# A helical minibinder against an archaeal DUF3368 protein

The target is a DUF3368 domain-containing protein from Archaea, and the binder is a helical miniprotein of 65 residues. All structures and effects described here come from computational prediction, and none has been confirmed by experiment.

Target sequence: MPVIDASVLIVSGKSGRLALLKELFGSVTVSKEVRDEALRKPGSAEAIALENAVKENWVVVKGTSPPDGTLGKGESSSISLAIQEKDILIIDDRKVAFVASTMGMECRGTPYLLFLGLKRGIIRDRKETIELLAVFVANGLYLSSDVIAEFYALLERM

Starting design: MSERFEERFEELEERAAALGPPLLELARKFWHYVQLLTGDEQRERTLERFREAIEDDPDVFARRI

Modelled complex:
């Protein structure tokens, strides 16, 4: 089951597009620590969206082994859960993604989700894909210029 | 965690520090996360992958779509 990091949940939830994860993957998993981080603002759009997704059973909350308070931060718990699940980690922090990749994990960022959504026809066209990226950036997605350039290059080849 | 593995990491951390603060920060994140692995062989393979990656060009490895 794909593992989702907190920033991805929060950005997609604030953007009203958390359901994109369901459409792409059917179901996804998050650590208890990541759930708690995404719920820190009760009544927020991202908290409501996550609560509904858990109630609807397409976001599955899992404990990591070992449960460790010093390693229980959102990023560490997402890495531990991805080791346990033996599946893709969706995370936007490039340094964490780099380290996780040296451990043999497949790591992808939010721009990959948008590209995959377009490729599968979940997102209608390139214009809508670019507009959705802009919405995610407005809601806290940070992208370096090289990631943005790669994203546009991939869209051009479609 | 073996004493030999720690010595190898310390050498790598020193090299990362000489290359600058961004690589030192990356090496310290690596040390934190490698402890999540339970097998000595897996830890040593991961250390070698990390060493090779920072020597070749870590910014290239960080770019993923």
């Amino acid at each position: 089951m794909p593992v989702i990091d907190a920033s991805v949940l929060i950005v997609s939830g604030k953007s009203g597009r958390l359901a994109l994860l369901k459409e792409l993957f059917g179901s996804v998993t998050v650590s208890k620590e990541v759930r708690d981080e995404a719920l820190r603002k009760p009544g927020s759009a991202e908290a409501i969206a996550l609560e509904n997704a858990v109630k609807e059973n397409w976001v599955v909350v899992k404990g990591t082994s070992p449960p460790d308070g010093t390693l229980g931060k959102g990023e560490s718990s997402s890495i531990s859960l991805a080791i346990q699940e033996k599946d893709i980690l969706i995370i936007d922090d490039r340094k964490v993604a780099f380290v996780a990749s040296t451990m043999g994990m497949e790591c992808r960022g939010t721009p990959y989700l948008l590209f995959l959504g377009l490729k599968r026809g979940i997102i209608r066209d390139r214009k809508e894909t670019i507009e959705l990226l802009a919405v995610f950036v407005a809601n806290g997605l940070y992208l370096s210029s090289d990631v943005i350039a790669e994203f546009y290059a991939l869209l051009e080849r479609m | 965690m073996s004493e030999r593995f720690e010595e190898r990491f310390e050498e790598l951390e020193e090299r990362a520090a000489a290359l600058g603060p961004p690589l030192l920060e990356l090496a310290r994140k690596f040390w934190h996360y490698v402890q999540l692995l339970t097998g000595d062989e897996q830890r040593e393979r991961t250390l070698e992958r990390f060493r090779e990656a920072i020597e070749d060009d870590p910014d290239v490895f960080a770019r993923r779509i």

The starting design lays its second and third helices against a largely helical face of the target. Binder Leu26, Phe30, Tyr33, Leu36 and Leu37 cover a nonpolar patch that includes target Ile79, Val96, Phe98, Val99 and Met103. At its edge, binder Glu25 pairs with target Lys95, while binder Lys29 and Tyr33 engage target Glu75. Binder Thr46 and Arg49 meet target Thr102, and binder Phe50, Ala53, Ile54 and Phe61 gather around target Phe98.

Each variant is built on, and compared with, the best design so far, called the current lead.

## 1. R49Y

R49Y is predicted to diminish binding sharply. In helix 3 of the starting design, Arg49 lies against target Thr102 and hydrogen-bonds to its backbone. With tyrosine there, no reliable binding arrangement emerges. A rigid ring may fit poorly where a flexible chain could bend, and the starting design remains the lead.

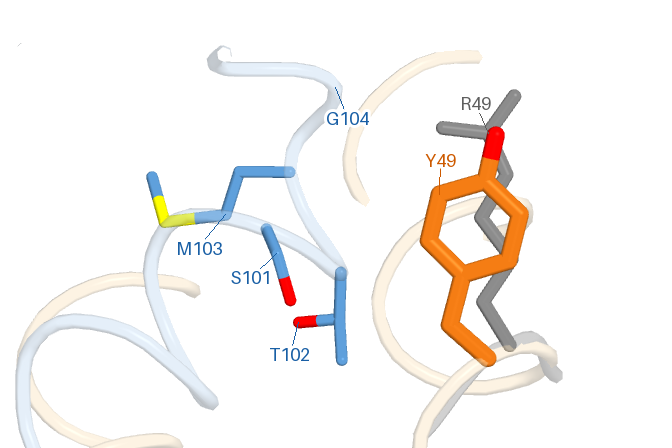
R49Y laid onto the earlier pose near target Ser101, Thr102, Met103 and Gly104, with the old side chain gray, the new one orange and target residues blue. These views use one predicted model apiece and draw its polar contacts as dashes; the text counts only contacts that most of the models share.

## 2. T46S and V60G

Together, T46S and V60G score far above the starting design. Thr46 in helix 3 rested on target Thr102 and Met103; serine keeps the Met103 contact and hydrogen-bonds to the Thr102 backbone. Position 60, in helix 4, has no persistent target contact with either residue. Binder Tyr33 also gains packing against target Glu75, and binder Leu37 against Ile83.

Shedding a methyl group may let the hydroxyl approach the target backbone, although the two mutations cannot be credited separately. Both are carried forward.

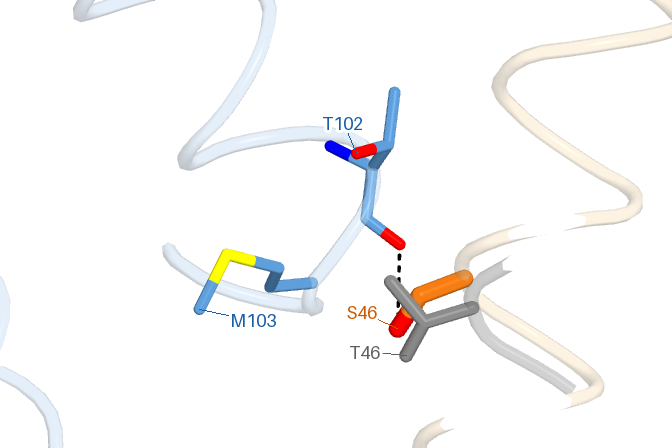
T46S beside target Thr102 and Met103.

## 3. V34W

V34W is predicted to be strongly deleterious. Valine and tryptophan alike only graze target Met103 from helix 2, so the large ring adds no useful packing. Binder Arg49 loses its hydrogen bond to target Thr102, and binder Arg64 moves away from the like-charged target Arg94. Tryptophan may crowd the binder's own helices, and Val34 stays.

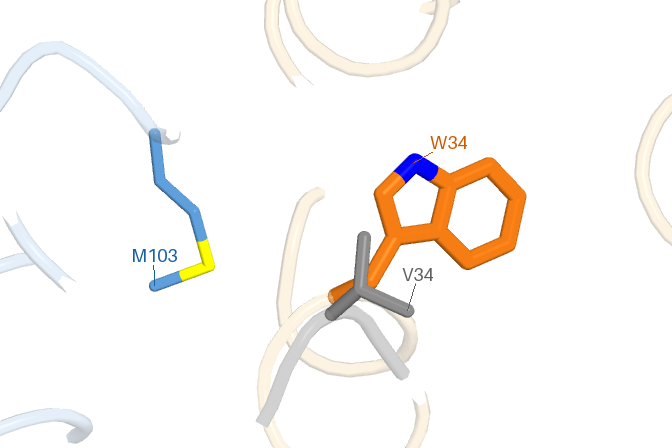
V34W near target Met103.

## 4. V34L

V34L scores plainly below the current lead. The marginal contact with target Met103 is unchanged, so the contacts offer no explanation. Leucine costs less than tryptophan did, which suggests a position with little room beyond valine.

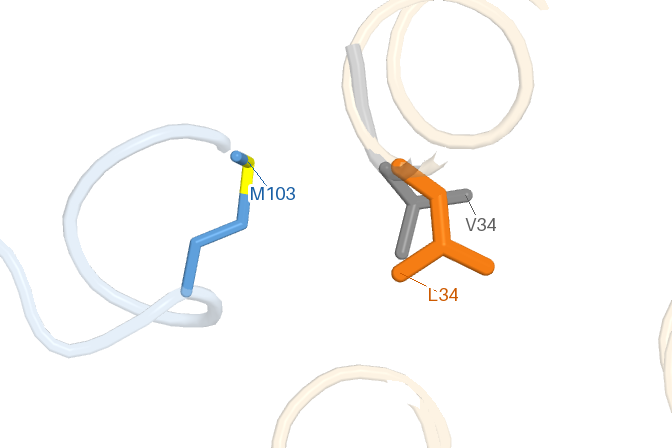
V34L near target Met103.

## 5. F30N and L37Y

The pairing of F30N with L37Y is predicted to diminish binding greatly. In the lead, Phe30 of helix 2 covers target Val99, and Leu37, in the following loop, lies on target Ile83 and Met103. The variant cannot be placed on the target with confidence. Both mutations bring polar groups to a nonpolar surface, and either could be responsible.

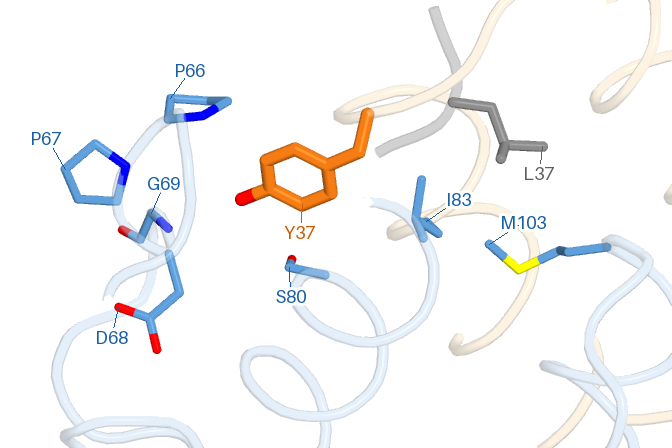
L37Y laid onto the earlier pose near target Pro66, Pro67, Asp68, Gly69, Ser80, Ile83 and Met103.

## 6. L26A and R49A

Combined, L26A and R49A are predicted to be neutral. Leu26 in helix 2 packed against target Lys95, Phe98 and Val99, whereas alanine only brushes Lys95 and Val99. Ala49 still touches target Thr102 but cannot make arginine's hydrogen bond.

The binder shifts, bringing its Glu25 and Lys29 against target Lys95, and Lys29 against Val96, while its Tyr33 leaves target Ser76. This repacking may offset the losses. It also suggests that R49Y suffered more from the added ring than from the missing arginine. The lead is unchanged.

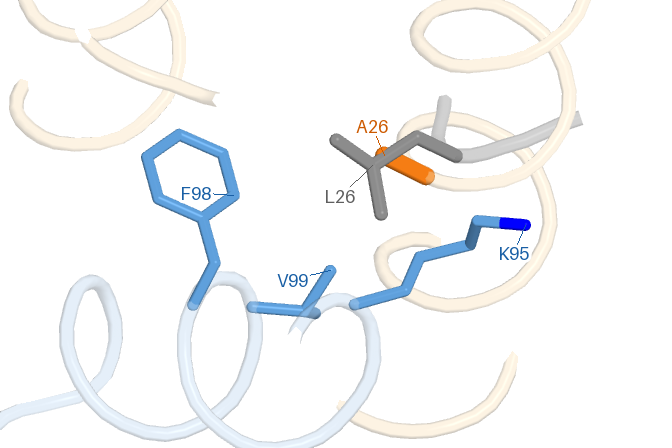
L26A beside target Lys95, Phe98 and Val99.

## 7. F30I and A53Y

With F30I and A53Y, the design scores far below the current lead. The contacts at stake are binder Phe30 on target Val99 and binder Ala53, in helix 3, on target Phe98; no dependable model of the complex results. Isoleucine is nonpolar but may not fill the ring's space, while tyrosine may be too large beside Phe98. Their effects cannot be separated.

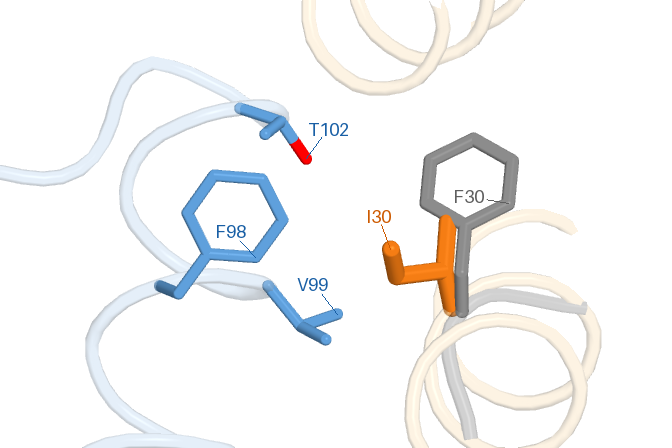
F30I laid onto the earlier pose near target Phe98, Val99 and Thr102.

## 8. F30Q and H32F

A strongly deleterious effect is predicted for F30Q with H32F. His32 in helix 2 only skims target Thr70 and Ser76, whereas Phe30 sits on target Val99. The variant's placement is again uncertain. A polar amide over Val99 is the likelier cause, though H32F may contribute.

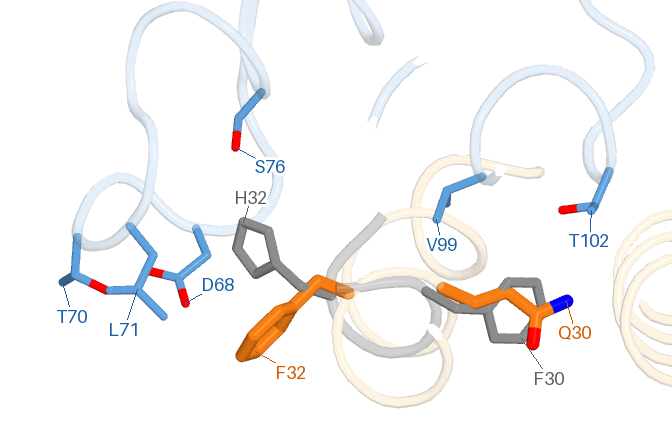
F30Q and H32F near target Asp68, Thr70, Leu71, Ser76, Val99 and Thr102.

## 9. F30D

F30D alone is predicted to diminish binding severely. It replaces the ring on target Val99 with a short carboxylate and leaves no credible bound arrangement. This isolates position 30 as sensitive, probably because nonpolar packing is lost and a charge would have to shed water without finding a partner.

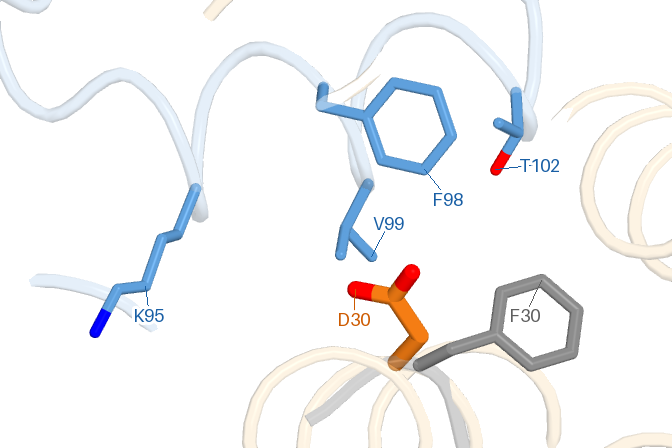
F30D laid onto the earlier pose near target Lys95, Phe98, Val99 and Thr102.

## 10. E25N and Q42L

E25N with Q42L scores about level with the current lead. Asn25 in helix 2 gives up the salt bridge to target Lys95, and Leu42 in helix 3 loses glutamine's faint contact with target Met103. The ion pair appears dispensable, as exposed pairs competing with water often are. Neither mutation is kept.

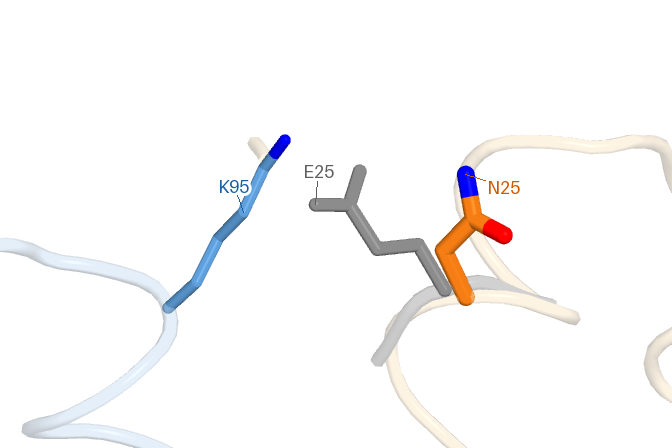
E25N near target Lys95.

## 11. F30K

F30K is predicted to be highly deleterious. Phenylalanine's contact with target Val99 gives way to a complex that cannot be modelled confidently. Since both charges fare badly, as does every paired replacement of Phe30, the site probably needs the ring's shape and nonpolar surface.

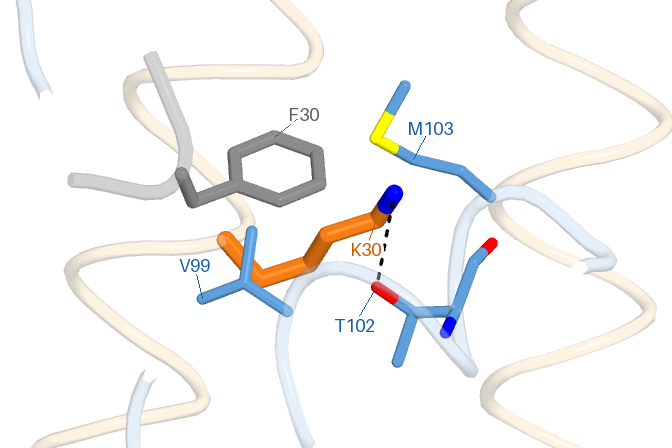
F30K near target Val99, Thr102 and Met103.

## 12. L26D

For L26D, the prediction is neutral. Leucine lay across target Lys95, Phe98 and Val99; aspartate retains Phe98 and forms a salt bridge with Lys95. The backbone of binder Pro22 also hydrogen-bonds to Lys95. In exchange, binder Lys29 loses its salt bridge to target Glu75, Tyr33 its packing on Glu75, and Arg49 its hydrogen bond to target Thr102.

Unlike position 30, this site accepts a carboxylate, plausibly because a countercharge is within reach. The lead keeps Leu26.

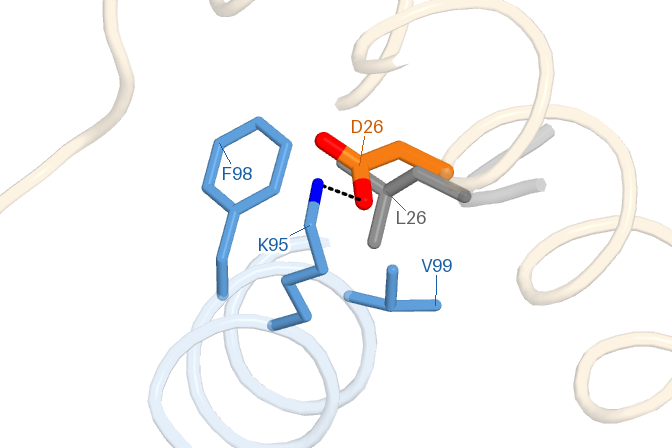
L26D beside target Lys95, Phe98 and Val99.

## 13. I65V

I65V is predicted to boost binding plainly. In the current lead, the C-terminal Ile65 rests on target Lys95. Valine settles elsewhere, against target Pro111, Tyr112, Val147 and Glu150, with a backbone hydrogen bond to Glu150. Binder Glu25 gains packing on Lys95, binder Tyr33 leaves target Ser76, and binder Arg64 moves away from target Arg94.

The gain may reflect a better-seated tail and less repulsion between the arginines. This variant becomes the lead.

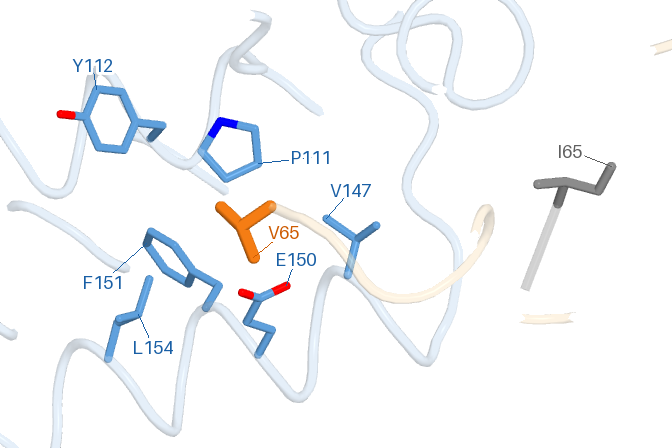
I65V, with the old binder laid onto the new pose, near target Pro111, Tyr112, Val147, Glu150, Phe151 and Leu154.

## 14. L36V and V65E

L36V and V65E together score far below the current lead. Leu36 in helix 2 packed against target Leu71, Ile79 and Ser80, which the shorter valine hardly reaches. Glu65 abandons the site around target Tyr112 and lies against Lys95, while binder Lys29 loses its salt bridge to target Glu75. Weaker nonpolar packing at either position could explain the drop, and both mutations are discarded.

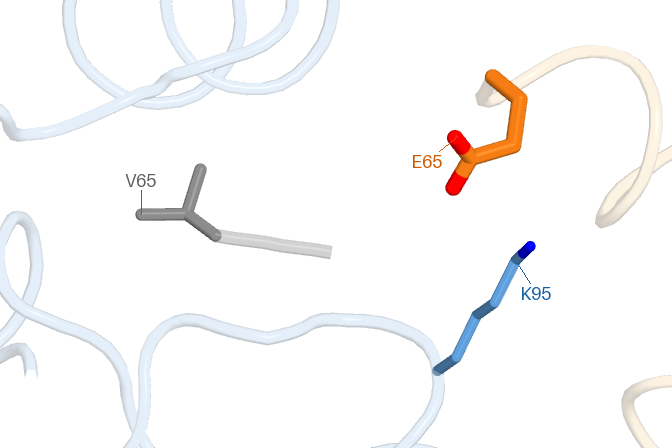
V65E, with the old binder laid onto the new pose, near target Lys95.

## 15. H32E and V65F

The combination of H32E and V65F is predicted to be clearly beneficial. His32 merely brushed target Leu71, and glutamate makes no lasting contact. Phe65 leaves valine's site to lie against target Arg94, Lys95 and Phe98, where an aromatic ring suits both the long basic side chains and the neighbouring ring.

Binder Ser46 regains its hydrogen bond to target Thr102, and binder Tyr33 its contact with Ser76. Binder Leu26, Leu37 and Phe50 lose contact with target Val99, Ile83 and Thr102, respectively. Phe65 is the more visible contributor, but neither mutation is tested alone. Both enter the lead.

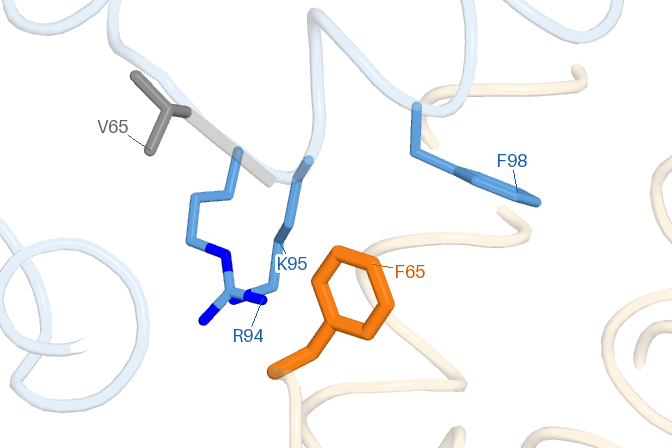
V65F, with the old binder laid onto the new pose, beside target Arg94, Lys95 and Phe98.

## 16. R63P

R63P is predicted to diminish binding plainly. Arg63 in helix 4 has no regular partner on the target, and proline comes only lightly against target Ser101, Cys107 and Arg108. Some nonpolar contacts return, but binder Lys29 and Tyr33 lose their polar bonds to target Glu75, and binder Ser46 its bond to Thr102. Proline may distort the helix and reseat the binder, so Arg63 stays.

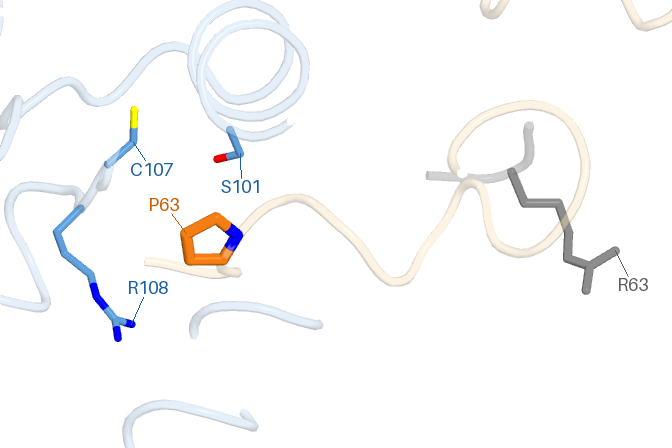
R63P, with the old binder laid onto the new pose, near target Ser101, Cys107 and Arg108.

## 17. F61S

F61S scores clearly below the current lead. Phe61 in helix 4 packs against target Phe98, which serine scarcely touches. Binder Phe65 also slips off target Arg94, and binder Ser46 off Thr102, although Leu37 and Phe50 recover contacts. The ring probably helps both to enclose Phe98 and to position the tail, and it is retained.

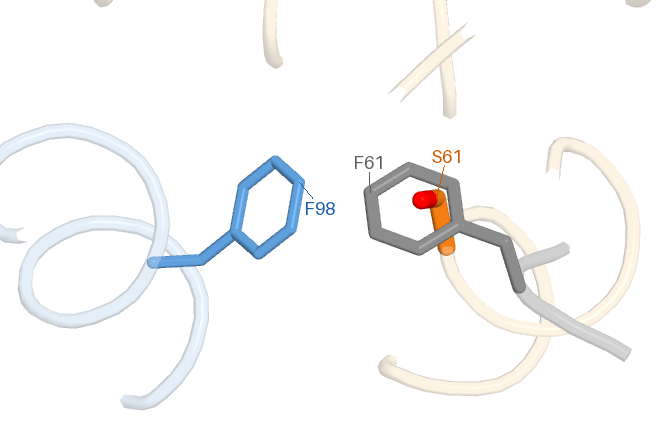
F61S beside target Phe98.

## 18. E25Y and S46H

E25Y with S46H is predicted to be severely deleterious. Glu25 paired with target Lys95, and Ser46 fitted against target Thr102 and Met103, bonding to the Thr102 backbone. The variant has no trustworthy placement. Because Glu25 was replaced earlier without apparent cost, crowding by histidine is the likelier cause, though tyrosine is not excluded.

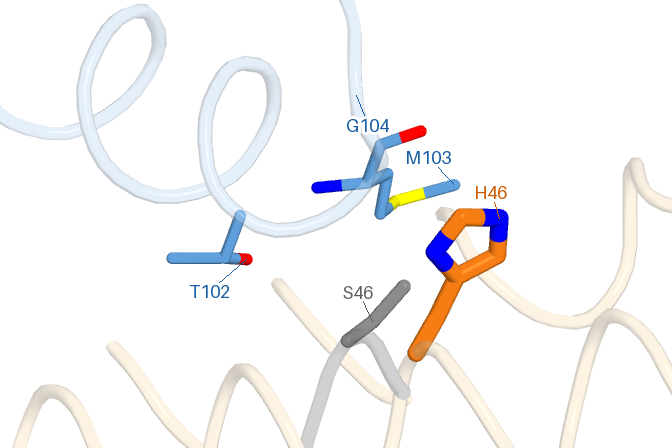
S46H near target Thr102, Met103 and Gly104.

## 19. A62R

A62R is predicted to diminish binding plainly. Neither residue holds a target contact from this helix 4 position. Binder Ser46 loses its packing and hydrogen bond with target Thr102, while binder Leu36, Leu37 and Phe50 gain contacts. The effect appears indirect, and the contacts do not establish its cause. Ala62 stays.

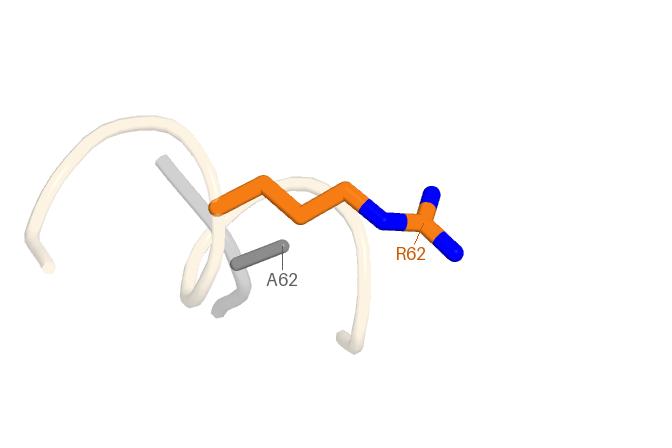
A62R, with no target residue close enough to be drawn.

## The resulting design

The best design overall is variant 15, which differs from the start by H32E, T46S, V60G and I65F. It scores far above the starting design, and its interface is predicted with confidence.

Final design: MSERFEERFEELEERAAALGPPLLELARKFWEYVQLLTGDEQRERSLERFREAIEDDPDGFARRF

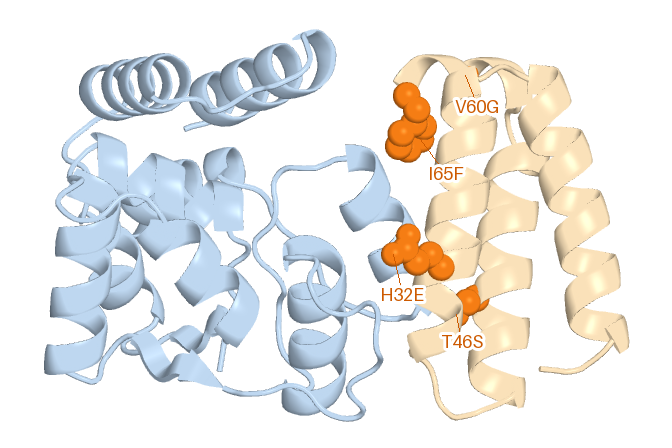
The whole final complex, with the target pale blue, the binder pale orange and the side chains that differ from the start as orange spheres.

## What this target favors

The predictions favor nonpolar coverage of target Phe98, Val99, Ile79 and Met103. The clearest preferences in the binder are phenylalanine at position 30, over Val99, and at position 61, against Phe98. Binder Tyr33, Leu36, Leu37, Phe50 and Ala53 complete this surface, with Tyr33 and Lys29 bonding to target Glu75, although none of these is tested alone.

Near target Thr102, the favored arrangement is a small hydroxyl at binder position 46 that reaches the backbone, with a flexible or small residue at 49. At position 65, the better designs carry a nonpolar side chain, the best having phenylalanine against target Arg94, Lys95 and Phe98. Binder positions 25 and 26, beside Lys95, appear more tolerant.

The predictions disfavor charge at position 30, side chains larger than valine at 34, tyrosine at 49, arginine at 62 and proline at 63. With less certainty, because they come from paired mutations, they also argue against bulk at 46 and 53, a shorter side chain at 36 and an acidic one at 65.